The target was a DUF1330 domain-containing protein from Roseobacteraceae.

Target sequence: MPVKVIALVTINDDQPRALAAYLEATLPLLEAVGGSITQRFTVQGQVVGSMPARSVMIIDYPSYEAVQELFESEAYQNIIPTRNLAFKDYTVSVVSMETTVI

Starting binder sequence: DIIELEYDEEKVKKIILDFLKSGGEKIILKIKLGDKKSEVTIEVDKEKGKVNVKFEAENYSQAMTFDTSELSKDEIAKIIFIFVKFNLSSR

Modelled complex:
Amino acid sequence: MPVKVIALVTINDDQPRALAAYLEATLPLLEAVGGSITQRFTVQGQVVGSMPARSVMIIDYPSYEAVQELFESEAYQNIIPTRNLAFKDYTVSVVSMETTVI
Amino acid sequence: DIIELEYDEEKVKKIILDFLKSGGEKIILKIKLGDKKSEVTIEVDKEKGKVNVKFEAENYSQAMTFDTSELSKDEIAKIIFIFVKFNLSSR
């Protein structure tokens, strides 16, 4: 069953090498599991609360297992320290594909 | 300088590197990929040793400003190119 992932990210401008290394390593991994970034948004401002991140991305994966394959892979695990340098904010969540009717 | 092109990975890499080697301070790339149009602005501040790169599309923009004092021009070009490629990656 296809799933959607929401990524909330803020680039760390102080670590441009880490950003390039992270993106260069992970874009092929995303493609390998059939993932695709399908929507991107820039946070323009807050209506309520503090800003969670500067950017929002929606990534489509063919299944929940594909998400696990990417994030649990040795290749991804090895790049986590680089990810931690490259971003000020970085969260990834699997979101529901089904709407609850009330 | 303003350059209009269809997205081609090797052309974009070459344009960025050539711009940095030329000692230019500003370039704008108007990139077309299918029906999508994007604009990349690269600005070099030689006095502060910083580069600003901005990616703009219809409903999305991303920018970064980074220090270049410990980076070669080849490294700067690679960082900018990967930033552009990432922002173009989508359906």

The structures and binding effects described here, however plausible, were computed and not measured.

The first mutant had arginine in place of the binder's Glu70 and leucine in place of Lys78, and the predicted effect on binding was strongly negative. Glu70 had made a backbone hydrogen bond to the target's Arg17, and Lys78 a salt bridge to target Glu24. The mutant could not be placed reliably, so any reason was an inference: it put a positive charge near an arginine and removed a charge pair. The starting design remained the incumbent.

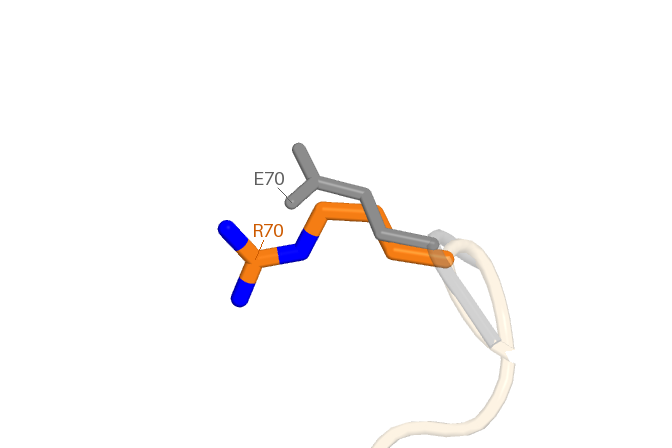
Arginine in place of Glu70, with the old side chain gray and the new one orange; target residues, blue in these close-ups, are too distant to appear here. Only one of the repeated predictions is pictured each time, with dashes for its possible hydrogen bonds; the text goes by what most predictions agree on, which may be fewer bonds.

With aspartate in place of Ala63 and tyrosine in place of Asn87, the next mutant was expected to come out behind the incumbent. Position 63 still only grazed target Asp13, though it now carried the same charge. Tyr87 gained a backbone hydrogen bond to target Arg40, but the binder's edge strand lost hydrogen bonds from Gln62 to target Ser55 and from Thr65 to target Asp13. Those losses may have outweighed the gain.

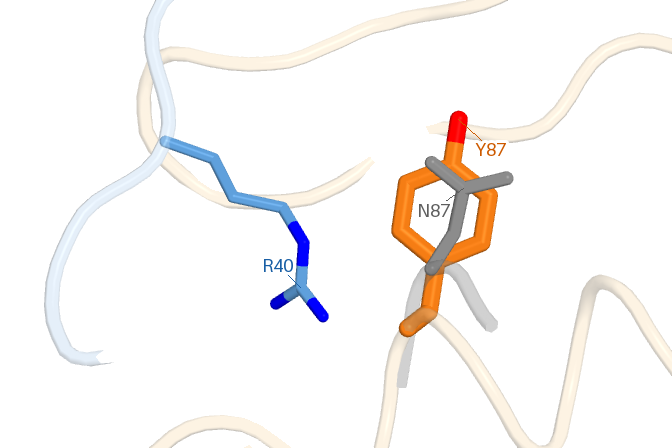
Tyrosine in place of Asn87, with target Arg40.

For tyrosine in place of Ile82, the call was that binding would go up. The isoleucine, on the binder's second helix, had rested against Ala20, Leu23 and Glu24 of a target helix. Tyrosine kept the last two, while binder Met64 reached target Pro16 and Lys85 took over from Phe86 against target Leu27. A broad ring with a polar tip plausibly suited this partly greasy, partly charged surface. This mutant became the incumbent.

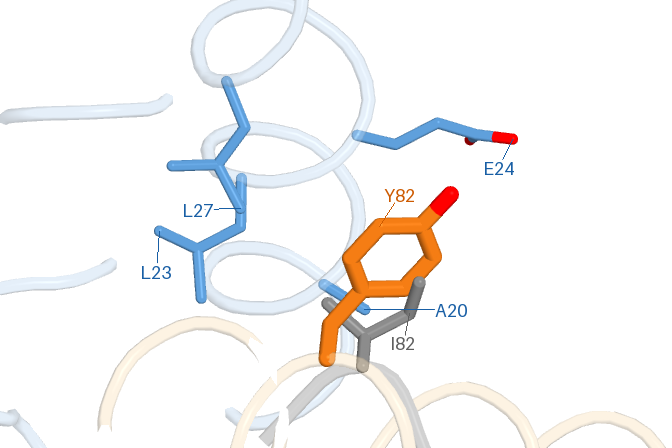
Tyrosine in place of Ile82, with target Ala20, Leu23, Glu24 and Leu27.

With isoleucine back in place of Tyr82 and valine in place of Ser89, the complex was predicted to form less readily. Val89 made a backbone hydrogen bond to target Arg40, which the serine had only brushed, but Ile82 held target Leu23 without Glu24. The result was consistent with a preference for tyrosine, although the valine could have contributed.

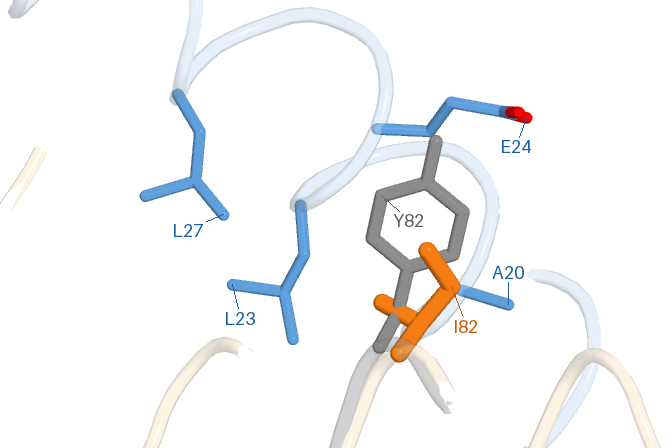
Isoleucine in place of Tyr82, with target Ala20, Leu23, Glu24 and Leu27.

Phenylalanine in place of Tyr82, together with tyrosine in place of Phe86, had a negative effect on modelled binding. Both rings kept their target partners: Leu23 and Glu24 for position 82, and Leu23, Met57 and Arg40 for position 86. The contacts explained little, but the pair in effect moved a hydroxyl from beside a glutamate into nonpolar surroundings, probably a poor trade.

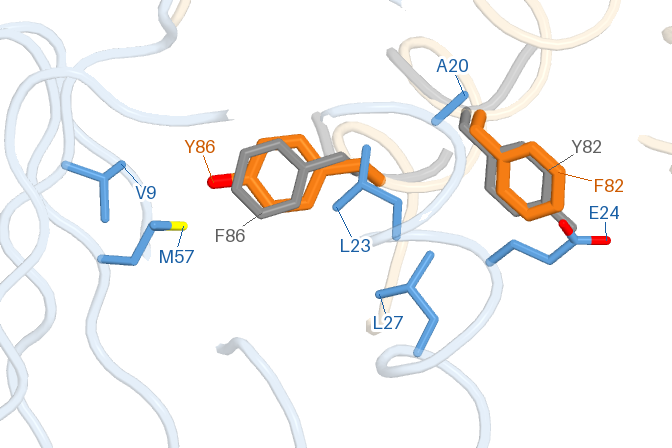
Phenylalanine in place of Tyr82 and tyrosine in place of Phe86, with target Leu23, Glu24 and Met57 among those drawn.

A mutant with valine in place of Gln62 and isoleucine in place of Leu71 was expected to finish far behind the incumbent. Gln62 had both packed against target Ile11 and hydrogen-bonded to target Ser55, whereas the shorter valine scarcely reached Ile11. The loop residue Ile71 added target Pro16 to its contact with Arg17, but binder Met64 came away from target Asp13, Pro16 and Leu19. The strand seemed to sit less snugly.

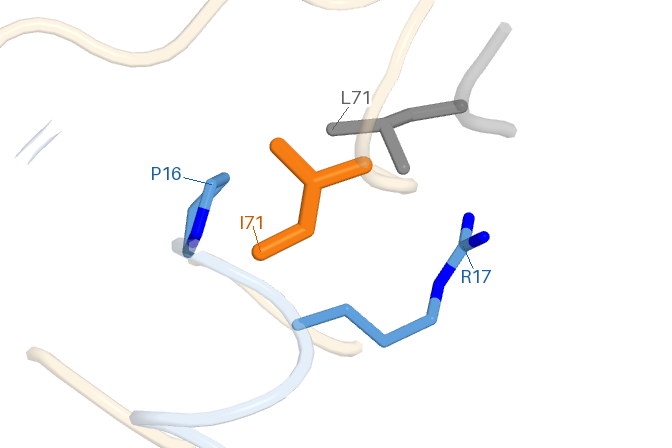
Isoleucine in place of Leu71, with target Pro16 and Arg17.

Tryptophan in place of Asn87 drew a prediction of sharply reduced binding. Where the asparagine, near the end of the second helix, had hardly met target Arg40, tryptophan packed against it and made a backbone hydrogen bond. Binder Asn59 also engaged target Phe41 and Thr42, but Gln62 lost target Ser55, and Met64 lost target Asp13 and Pro16. Bulk here appeared to shift the whole strand.

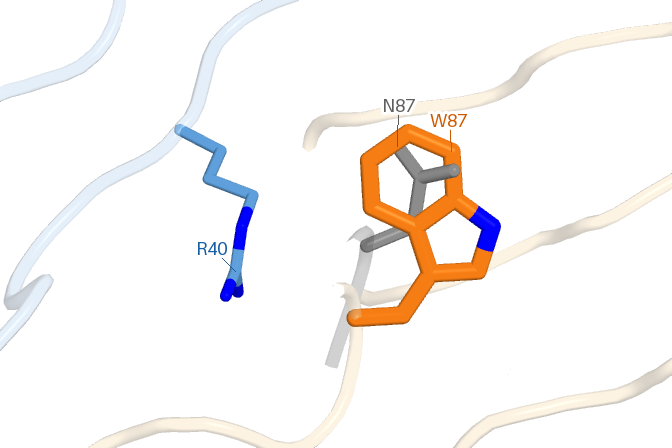
Tryptophan in place of Asn87, with target Arg40.

Given isoleucine in place of Gln62 and phenylalanine in place of Leu71, the binder was predicted to form its complex much less readily. Ile62 still packed against target Ile11 but could not hydrogen-bond to Ser55, and Phe71 covered target Pro16 as well as Arg17. Extra nonpolar contact again failed to help, though neither mutation could be blamed separately.

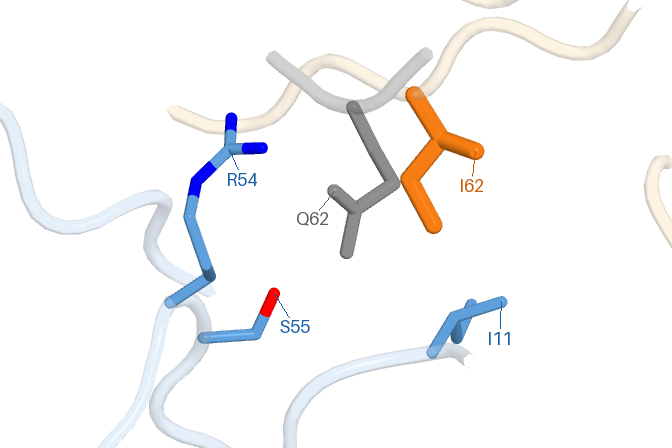
Isoleucine in place of Gln62, with target Ile11, Arg54 and Ser55.

The computed effect of tryptophan in place of Phe86 and tyrosine in place of Asn87 was negative. Trp86 extended the old packing against target Leu23 and Met57 to target Leu27, Arg40 and Phe87, and binder Tyr87 leaned on the same arginine. However, the strand contacts shifted as they had with tryptophan at 87, suggesting that a ring there was again the trouble.

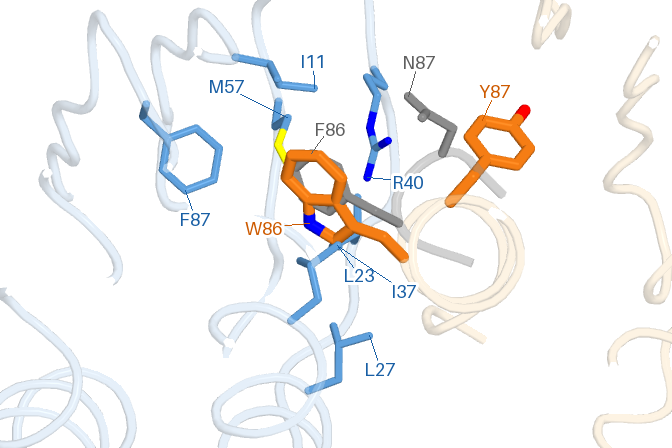
Tryptophan in place of Phe86 and tyrosine in place of Asn87, with target Leu23, Leu27, Arg40, Met57 and Phe87 among those drawn.

Tyrosine in place of Ile79, with glutamate in place of Asn87, was expected to fall well behind the incumbent. Ile79 had packed against target Pro16, and Asn87 had lain at the edge of target Arg40. No trustworthy model of the complex emerged, so crowding by the larger ring at 79 was only a possibility.

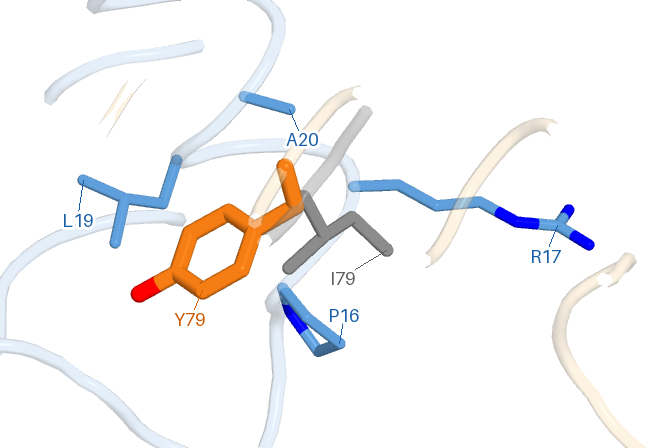
Tyrosine in place of Ile79, with target Pro16, Arg17, Leu19 and Ala20.

For alanine in place of Ser61 and glutamine in place of Leu71, the forecast was a steep drop in binding. Ala61 kept the backbone hydrogen bond to target Thr42, Gln71 still lay against target Arg17, and binder Met64 lost target Pro16. Such small changes did not account for the drop, although this was another poor result without leucine at 71.

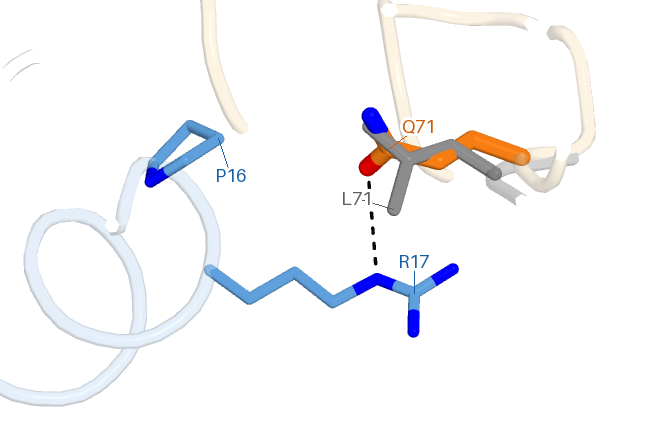
Glutamine in place of Leu71, with target Pro16 and Arg17.

With glutamate in place of Ser61 and tryptophan in place of Phe86, the complex was predicted to form more readily. Glu61 kept the backbone bond to target Thr42 and added a salt bridge to target Arg54. Trp86 reached beyond target Leu23 and Met57 to target Val9, Ile11, Leu27 and Phe87, apparently filling a hydrophobic pocket more fully, while binder Gln62 kept its hydrogen bond. Either mutation could have supplied the benefit, and both passed into the new incumbent.

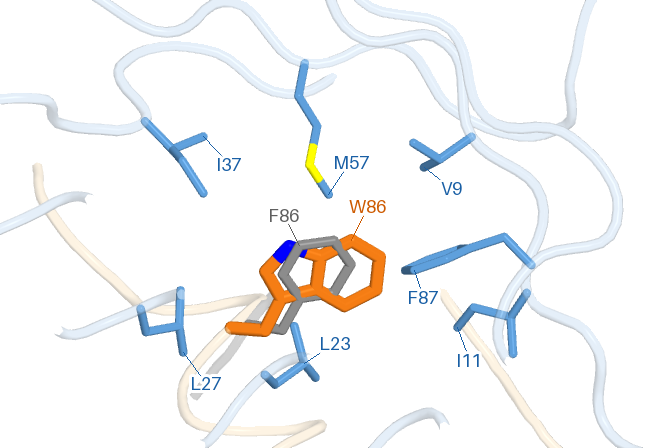
Tryptophan in place of Phe86, with target Val9, Ile11, Leu23, Leu27, Ile37, Met57 and Phe87.

Asparagine in place of both Tyr60 and Thr65 had a roughly neutral effect on predicted binding. Asn60 kept target Arg40 but lost Phe41, and Asn65 preserved the backbone bond to target Asp13. Binder Gln62 also let go of target Ile11 and Ser55, so losing those contacts was not always costly. The incumbent stayed.

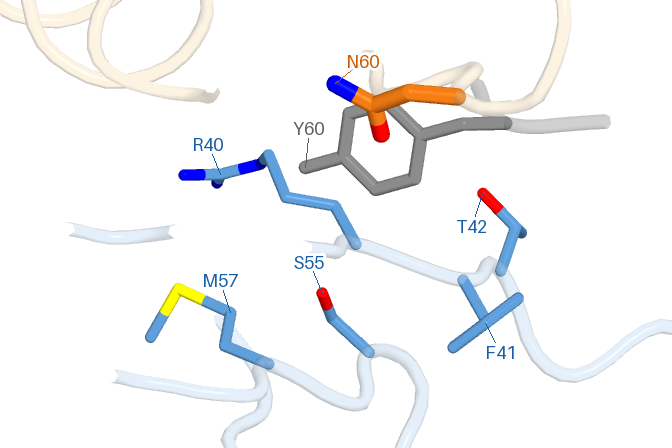
Asparagine in place of Tyr60, with target Arg40, Phe41, Thr42, Ser55 and Met57.

A mutant carrying glutamine in place of Met64 and histidine in place of Tyr82 was expected to trail the incumbent. Methionine had packed against target Pro16 and Leu19, which the polar glutamine merely skimmed. His82 touched target Ala20, Leu23 and Glu24, but binder Lys85 lost target Leu27. Thinner hydrophobic packing was a likely cause.

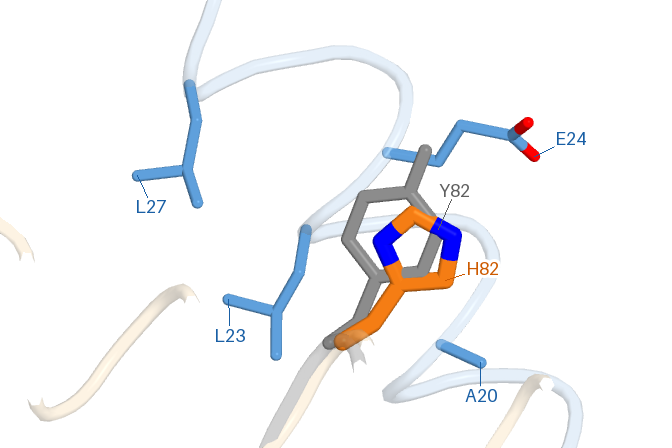
Histidine in place of Tyr82, with target Ala20, Leu23, Glu24 and Leu27.

The call for glutamine in place of Asn87 and alanine in place of Ser89 was a rise in binding. Gln87 gained a backbone hydrogen bond to target Arg40, and Ala89 kept its own while giving up the serine's side-chain bond. Binder Arg91 moved near that like-charged arginine, so the contacts did not clearly explain the improvement. A slender, neutral side chain at 87 may have fitted without disturbing the strand. The pair was carried forward.

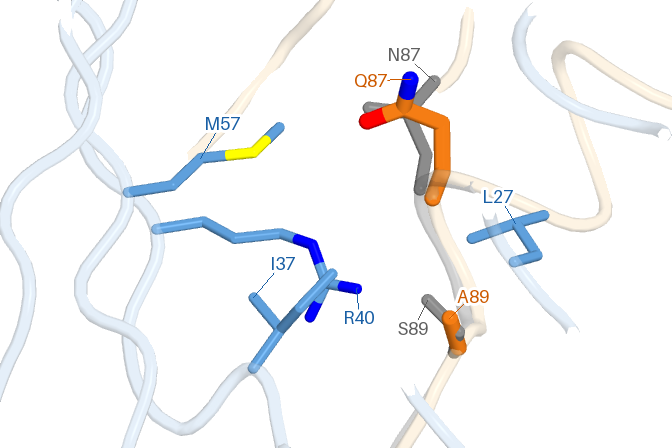
Glutamine in place of Asn87 and alanine in place of Ser89, with target Leu27, Ile37, Arg40 and Met57.

With alanine in place of Leu88, the complex was predicted to form less readily. Neither side chain did more than graze target Arg40, but the binder's tail rearranged. Ala89 lost its bond to that arginine and Ser90 left target Ser36 and Ile37, although new hydrogen bonds formed from Ser90 and Arg91. Leucine probably served to hold the tail in position.

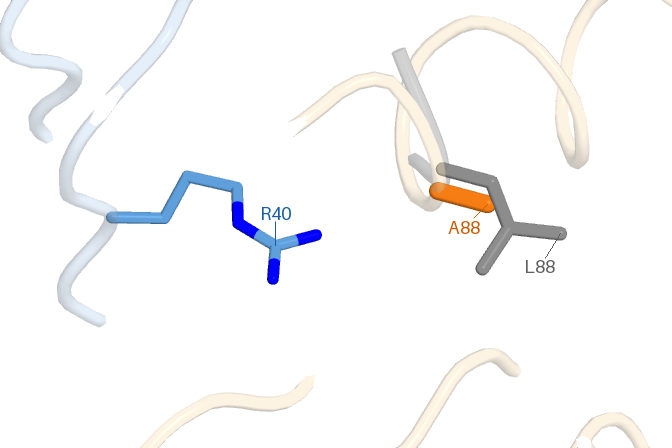
Alanine in place of Leu88, with target Arg40.

Valine in place of Lys85 and methionine in place of Ser90 had a strongly negative effect on computed binding. The short valine barely reached target Leu27, against which the lysine had packed. Met90 lay against target Ile37 and Arg40 but could not reproduce the serine's hydrogen bond to the Ile37 backbone. Binder Trp86 and Ala89 both lost their backbone bonds to target Arg40, suggesting that the end of the helix had been dislodged.

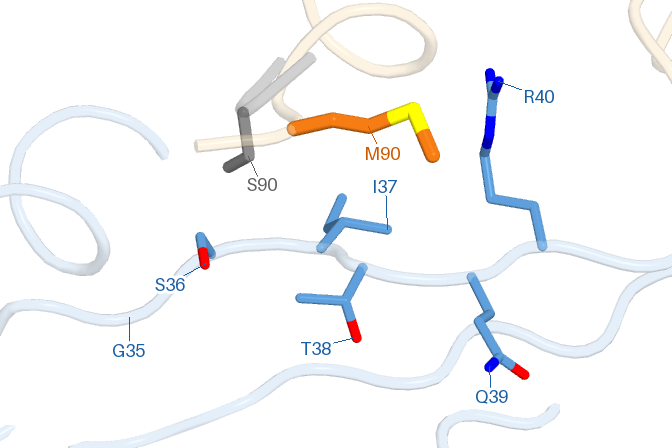
Methionine in place of Ser90, with target Ser36, Ile37 and Arg40 among those drawn.

The best design therefore carried Glu61, Tyr82, Trp86, Gln87 and Ala89. It was predicted to bind far better than the starting design, with a confidently modelled interface.

Final binder sequence: DIIELEYDEEKVKKIILDFLKSGGEKIILKIKLGDKKSEVTIEVDKEKGKVNVKFEAENYEQAMTFDTSELSKDEIAKIIFYFVKWQLASR

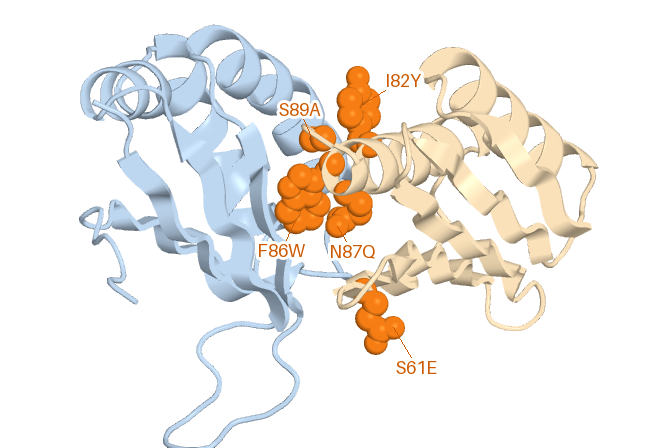
The final complex, with the target pale blue, the binder pale orange and the side chains that differ from the start as orange spheres.

The predictions favored a binder that held this target with an edge strand, a helix and a short tail. On the helix, they favored tyrosine at 82 against target Leu23 and Glu24 and, with less direct evidence, tryptophan at 86 in the pocket lined by target Val9, Ile11, Leu23, Leu27, Met57 and Phe87. The strand made backbone bonds to target Thr42 and Asp13, with glutamine at 62 beside target Ser55 and hydrophobic methionine at 64 against target Pro16 and Leu19. Glutamate suited 61, although its salt bridge was absent from the final model, and positions 60 and 65 accepted asparagine. Binder Glu75 and Lys78 supplied opposite charges to target Arg17 and Glu24.

Around target Arg40 and Ile37, the predictions favored glutamine at 87, leucine at 88 and small residues at 89 and 90, leaving the backbone free to hydrogen-bond. They argued most clearly against aromatic rings at 87 and against trimming Leu88. On the evidence of paired mutations only, they also discouraged branched hydrophobic residues at 62 and replacing Glu70, Leu71, Lys78, Ile79, Lys85 or Ser90.